# Minibinder design against a PEPxxWA-CTERM protein

The target is a PEPxxWA-CTERM sorting domain-containing protein from Sphingosinicellaceae.

Target sequence: MASAILSLFASGTPVAAASVIGATTIRITNLVPTWLQVGEVQAFAAGSGVNVALASNGATAAGSGNYSAQSTPDKAIDGLAPVLFPDIYHSDSAAASEFLEITLLAPTDLASLAIFGRTDSNSDRDLFGISIFGASGQTLFTGQLDNRALNGGGNTLTFDVGAPGVPEPTTWAMLIAGSGLTGAAMRRRAAFAA

Starting binder: QDIFDLVRLLLRAIRETARRAGMSPEEAERYVEETRRELERVYDANGGSDAALKEAMNRAHDAARRRFRALGVEIPIIPALV

All structures and changes in binding described here are computed predictions, not laboratory measurements.

## Helix 3 and the C-terminal loop

Problem: The template, meaning the best design so far, begins as the starting binder. How does it respond to R59->D/A80->H/V82->P?

Solution: The variant ranks far worse and cannot be reliably placed on the target. In the template, R59 in helix 3 hydrogen-bonds to the backbone of target P33, while loop residues A80 and V82 offer their backbones to target R118, S121, N122 and R125. The substitutions may disturb this close fit, but none is tested alone.

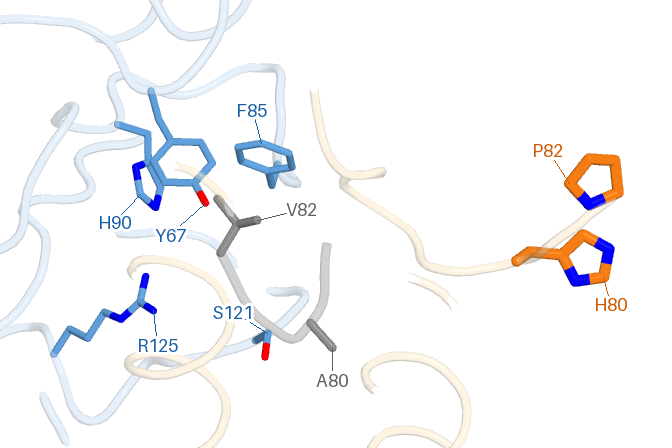
V82->P/A80->H on the template's pose, with old side chains gray, new ones orange, and target Y67, F85, H90, S121 and R125 blue. Here and below, any dashes link polar atoms that lie close in one sampled model; the description keeps to bonds found in a majority of the models.

Problem: What does R59->K/R69->G/P79->G do?

Solution: Predicted binding is reduced. Binder K59 only grazes target W35, and G69 loses the salt bridge to target D92. Binder G79 retains its backbone hydrogen bond to target R118, but its neighbor A80 loses one to target N122, perhaps because glycine loosens a loop that proline stiffens.

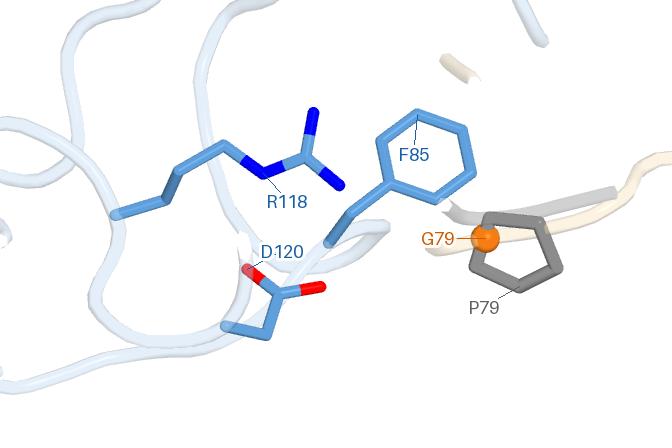
P79->G beside target F85, R118 and D120.

Problem: How does R59->Y/I77->Y/V82->E compare with the template?

Solution: It ranks much worse, with no dependable binding geometry. The template's I77 and V82 both rest against target Y67 and F85. A charged glutamate probably suits these aromatic rings poorly, and tyrosine may be too bulky at binder position 77.

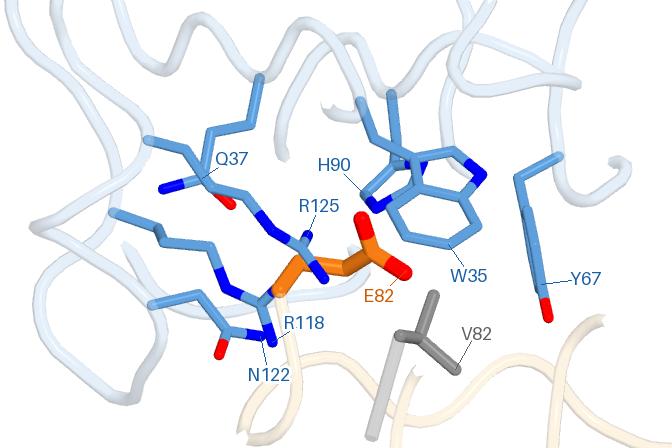
V82->E on the template's pose, among target Y67, H90, R118 and R125.

Problem: What follows from K54->R/R65->E/R69->E, all in helix 3?

Solution: These substitutions are predicted to diminish binding sharply, leaving the complex uncertain. In the template, K54 hydrogen-bonds to target S121 and N122, while R65 and R69 form salt bridges with target D92. Reversing both charges likely turns that attraction into repulsion.

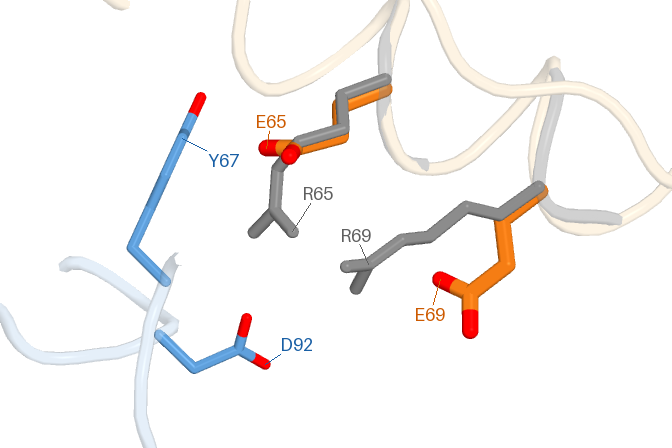
R65->E/R69->E on the template's pose, facing target Y67 and D92.

Problem: Where does the loop variant I77->D/A80->F rank?

Solution: It falls far below the template and has no trustworthy placement. Aspartate lacks the hydrophobic surface that binder I77 presents to target Y67 and F85. Phenylalanine may also crowd the spot where the backbone of binder A80 meets target S121 and N122.

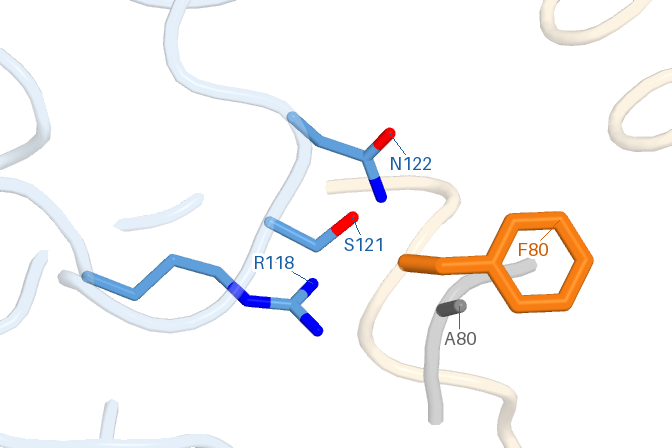
A80->F on the template's pose, near target R118, S121 and N122.

## Around the target's aromatic residues

Problem: What is the effect of D62->M/R66->K/V82->T?

Solution: The variant ranks worse, and the binder shifts. Its M62 lies against target W35, as aspartate does, while K66 gives up a glancing contact with target D92 and S93. Binder T82 keeps valine's contacts and adds a backbone hydrogen bond to target H90. With so much preserved, the contacts do not clearly explain the decline.

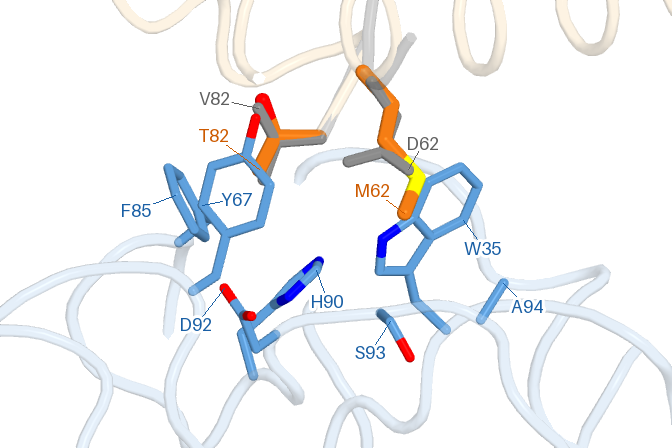
V82->T/D62->M with target W35, Y67, F85 and H90.

Problem: How does E38->R/I75->L/I77->F fare?

Solution: Predicted binding is greatly reduced, and the new contacts are uncertain. Of these template positions, only I77 steadily touches the target, at Y67 and F85. A rigid ring may fit there less well than isoleucine, although the other substitutions could affect the binder's fold.

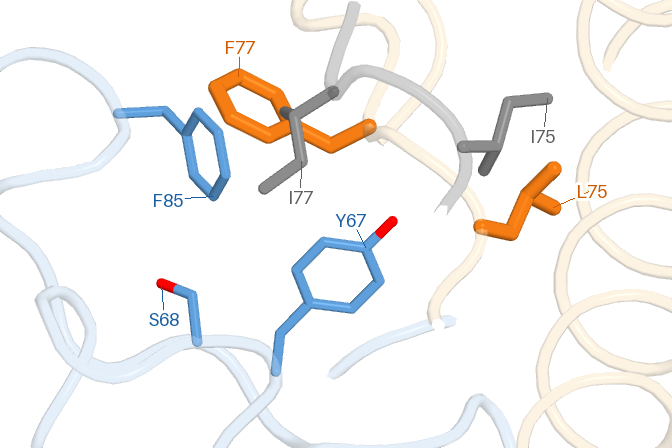
I77->F/I75->L beside target Y67, S68 and F85.

Problem: What happens with D62->I/V82->H?

Solution: This pair ranks far worse and yields no reliable complex. In the template, D62 sits against target W35, and V82 nestles among target Y67, F85 and H90. Histidine may be too large for that space, but its effect cannot be separated from isoleucine's.

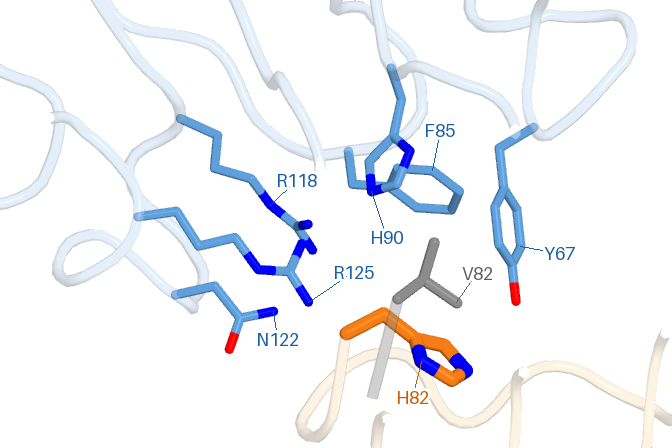
V82->H on the template's pose, among target Y67, F85, H90 and R118.

Problem: Does D62->M/R65->S/I77->V change predicted binding?

Solution: Yes, predicted binding is reduced, and the binder's position is unclear. Serine is probably too short to replace binder R65, which lies along target Y67 and pairs with target D92. Valine also offers the target's rings less surface than isoleucine.

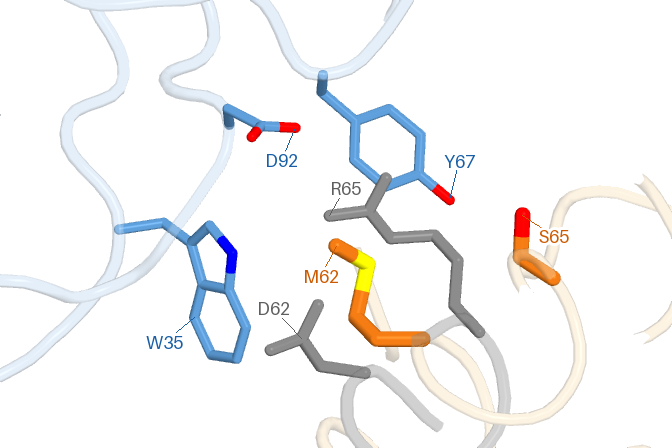
D62->M/R65->S with target W35, Y67 and D92.

Problem: What does N58->Q/L81->I/V82->A do?

Solution: It is predicted to boost binding and becomes the template. Binder Q58 stays against target W35 and, being longer, reaches target N122 with a hydrogen bond. Binder I81 brushes target N122 and R125, where leucine has no stable contact. Binder A82 no longer leans on target H90 but keeps its other aromatic contacts and its backbone hydrogen bonds. Glutamine's reach and alanine's compactness may both help, though neither is isolated.

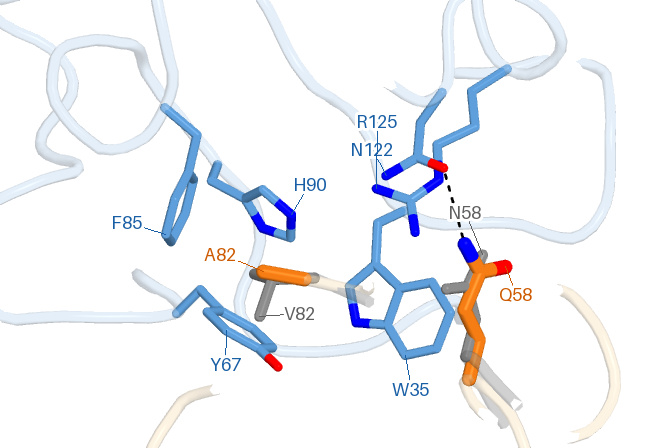
V82->A/N58->Q with target W35, Y67, F85, H90 and N122.

Problem: On this template, how does K54->R/R65->H/I77->V rank?

Solution: It ranks much worse, with no credible placement. Binder R65 hydrogen-bonds to the backbones of target Y67 and D92, besides forming its salt bridge. Histidine, shorter and mostly neutral, is unlikely to do the same. Binder K54 and I77 also touch the target, so their replacement may contribute.

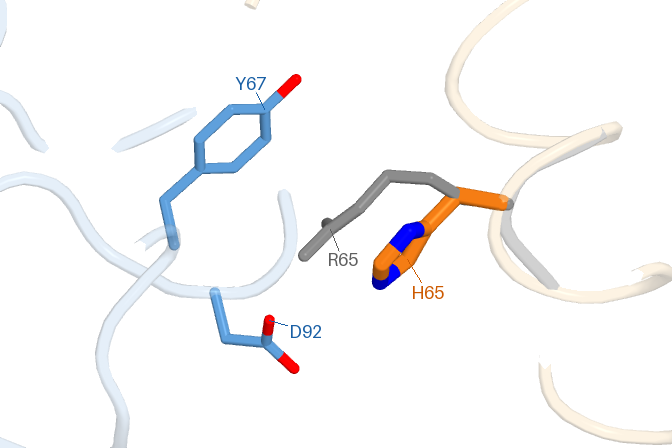
R65->H on the template's pose, beside target Y67 and D92.

Problem: What results from D62->I/R65->Y/A80->L?

Solution: Predicted binding drops steeply, and the arrangement of the complex is in doubt. Tyrosine cannot reproduce arginine's salt bridge to target D92. The other substitutions add hydrophobic bulk where the template meets target W35 and S121, possibly compounding the loss.

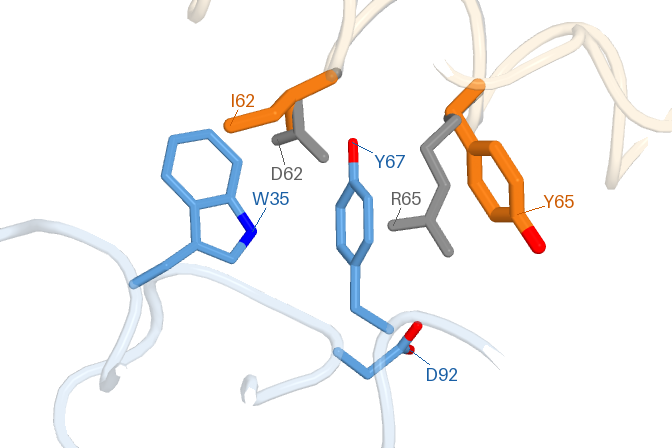
R65->Y/D62->I on the template's pose, with target W35, Y67 and D92.

## Helix 3 and its supporting scaffold

Problem: How does L10->F/I75->F, in helix 1 and the loop, compare?

Solution: Predicted binding is improved, and both substitutions are carried forward. Neither position has a lasting target contact before or after, yet the binder shifts. Its K54 trades a hydrogen bond with target S121 for a salt bridge with target D124, its Q58 switches from target N122 to T34, and its H61 settles against target W35. The larger side chains may repack the binder and so reposition helix 3.

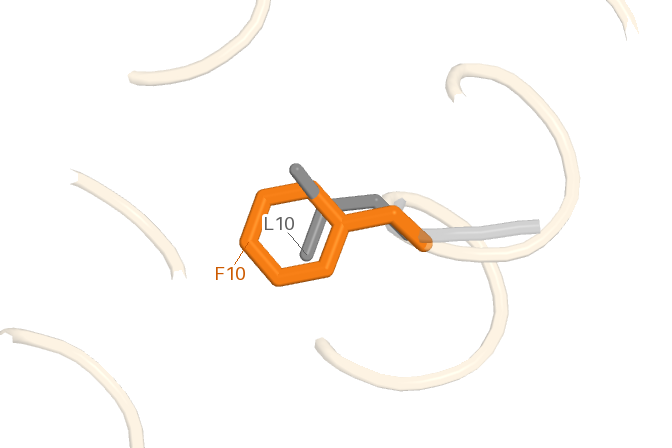
L10->F, with the old binder laid onto the new pose and no target residue near enough to draw.

Problem: What is predicted for E40->L/Y43->R/R65->F?

Solution: The variant ranks far worse and cannot be placed with confidence. The template's E40 and Y43, in helix 2, have no stable target contacts. The likelier cause is losing binder R65, since phenylalanine supplies neither its charge nor its side-chain hydrogen bonds.

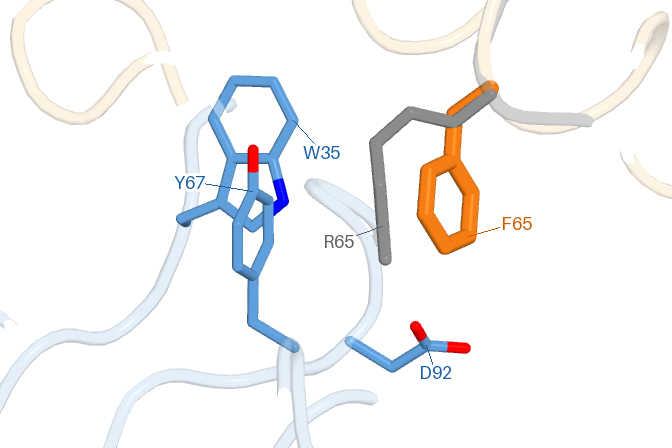
R65->F on the template's pose, near target W35, Y67 and D92.

Problem: How does R36->L/Y43->V/D62->L fare?

Solution: Predicted binding is strongly reduced. Binder L62 touches target W35 and S93 just as aspartate does, and the helix 2 positions stay out of steady contact. However, binder K54, Q58 and H61 lose their respective contacts with target D124, T34 and W35, and Q58 returns to target N122. This reversal suggests that the seating of helix 3 matters.

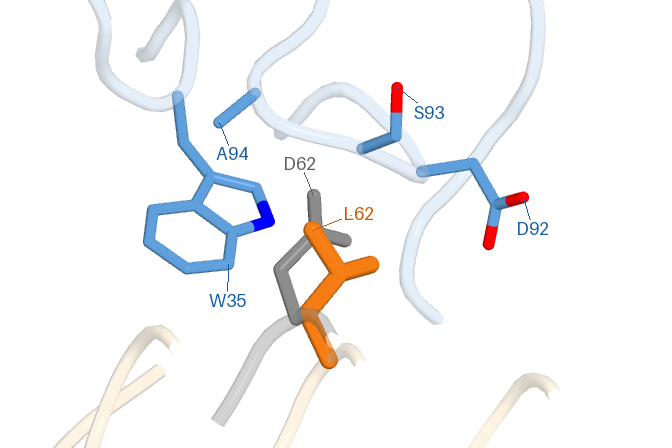
D62->L with target W35, D92, S93 and A94.

Problem: What follows from F4->Q/R8->A/A13->V, all in helix 1?

Solution: The variant ranks better and takes over as the template. None of these positions engages the target consistently, before or after, but binder Q58 gains a hydrogen bond to target R125. The benefit appears indirect, and the contacts do not reveal which substitution brings it about.

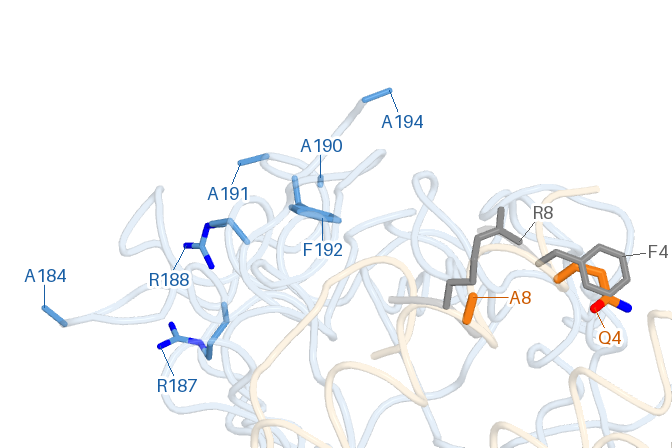
F4->Q/R8->A with target A184, R187, R188 and F192.

## Near the target's R118 and R125

Problem: What is the effect of Q58->E/R69->K/P79->L?

Solution: It is predicted to diminish binding greatly. Binder E58 forms a salt bridge with target R125, but binder K54 now sits near that same arginine, where like charges may repel. Binder K69 loses the salt bridge to target D92, L79 loses the backbone hydrogen bond to target R118, and D62 parts from target A94. These costs seem to outweigh the new ion pair.

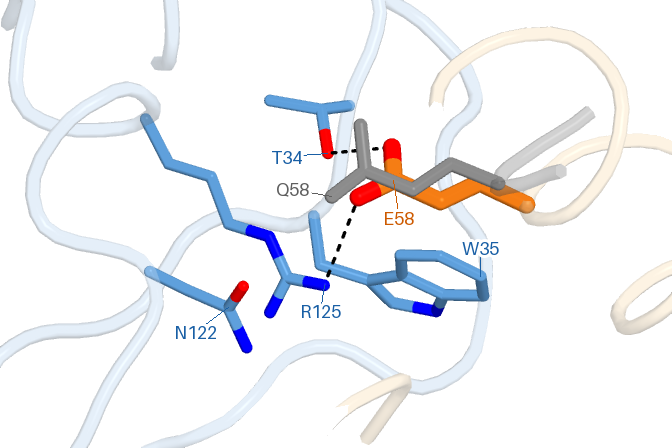
Q58->E among target T34, W35, N122 and R125.

Problem: Where does V13->S/Q58->D/A82->P rank?

Solution: It ranks far worse than the template. Binder D58 also pairs with target R125, again with binder K54 close to that positive charge. Binder P82 preserves alanine's contacts, although P79 slips off target F85. Binder S13 has no steady target contact but could weaken helix 1. Any of these changes may contribute.

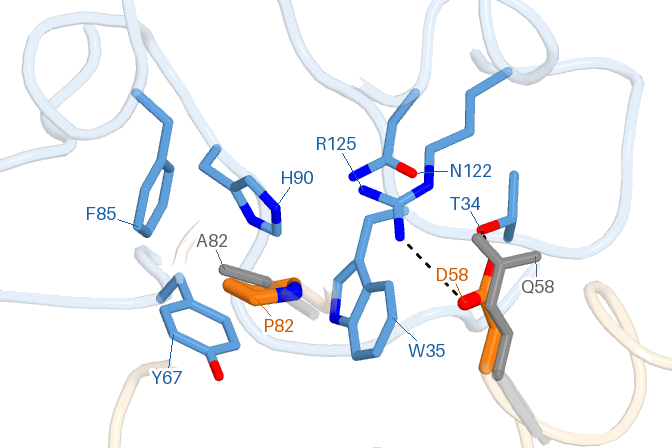
A82->P/Q58->D with target W35, Y67, F85 and R125.

## The whole interface

The best design carries F4->Q/R8->A/L10->F/A13->V/N58->Q/I75->F/L81->I/V82->A. It ranks far better than the starting binder, and its interface is predicted with confidence.

Final sequence: QDIQDLVALFLRVIRETARRAGMSPEEAERYVEETRRELERVYDANGGSDAALKEAMQRAHDAARRRFRALGVEFPIIPAIA

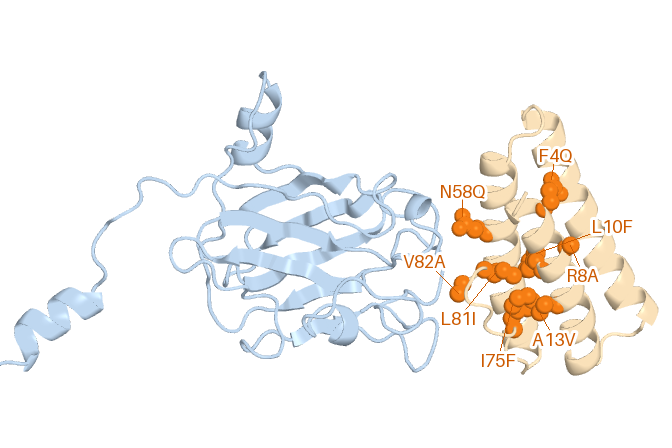
The final complex, with the target pale blue, the binder pale orange and side chains that differ from the start as orange spheres.

The predictions favor a binder that combines a polar helix face with a closely fitting terminal loop. On the helix, they favor positive K54 against target D124, neutral Q58 between target T34, W35 and R125, H61 against target W35 and Y67, and D62 beside target W35, S93 and A94. Arginines at binder positions 65 and 69 pair with target D92.

In the loop, they favor aliphatic I77, rigid P79 and small A82 against the target's Y67 and F85 patch. The backbone of binder residues 79 to 82 supplies hydrogen bonds to target R118, N122 and R125. Substitutions outside the contact surface can also improve predicted binding, apparently by adjusting how the helix sits.

The predictions disfavor replacing binder R65 or I77, and placing acids at 58, hydrophobic side chains at 62, bulk at 80, or proline or polar side chains at 82. Every variant combines substitutions, so these are recurring patterns rather than isolated effects.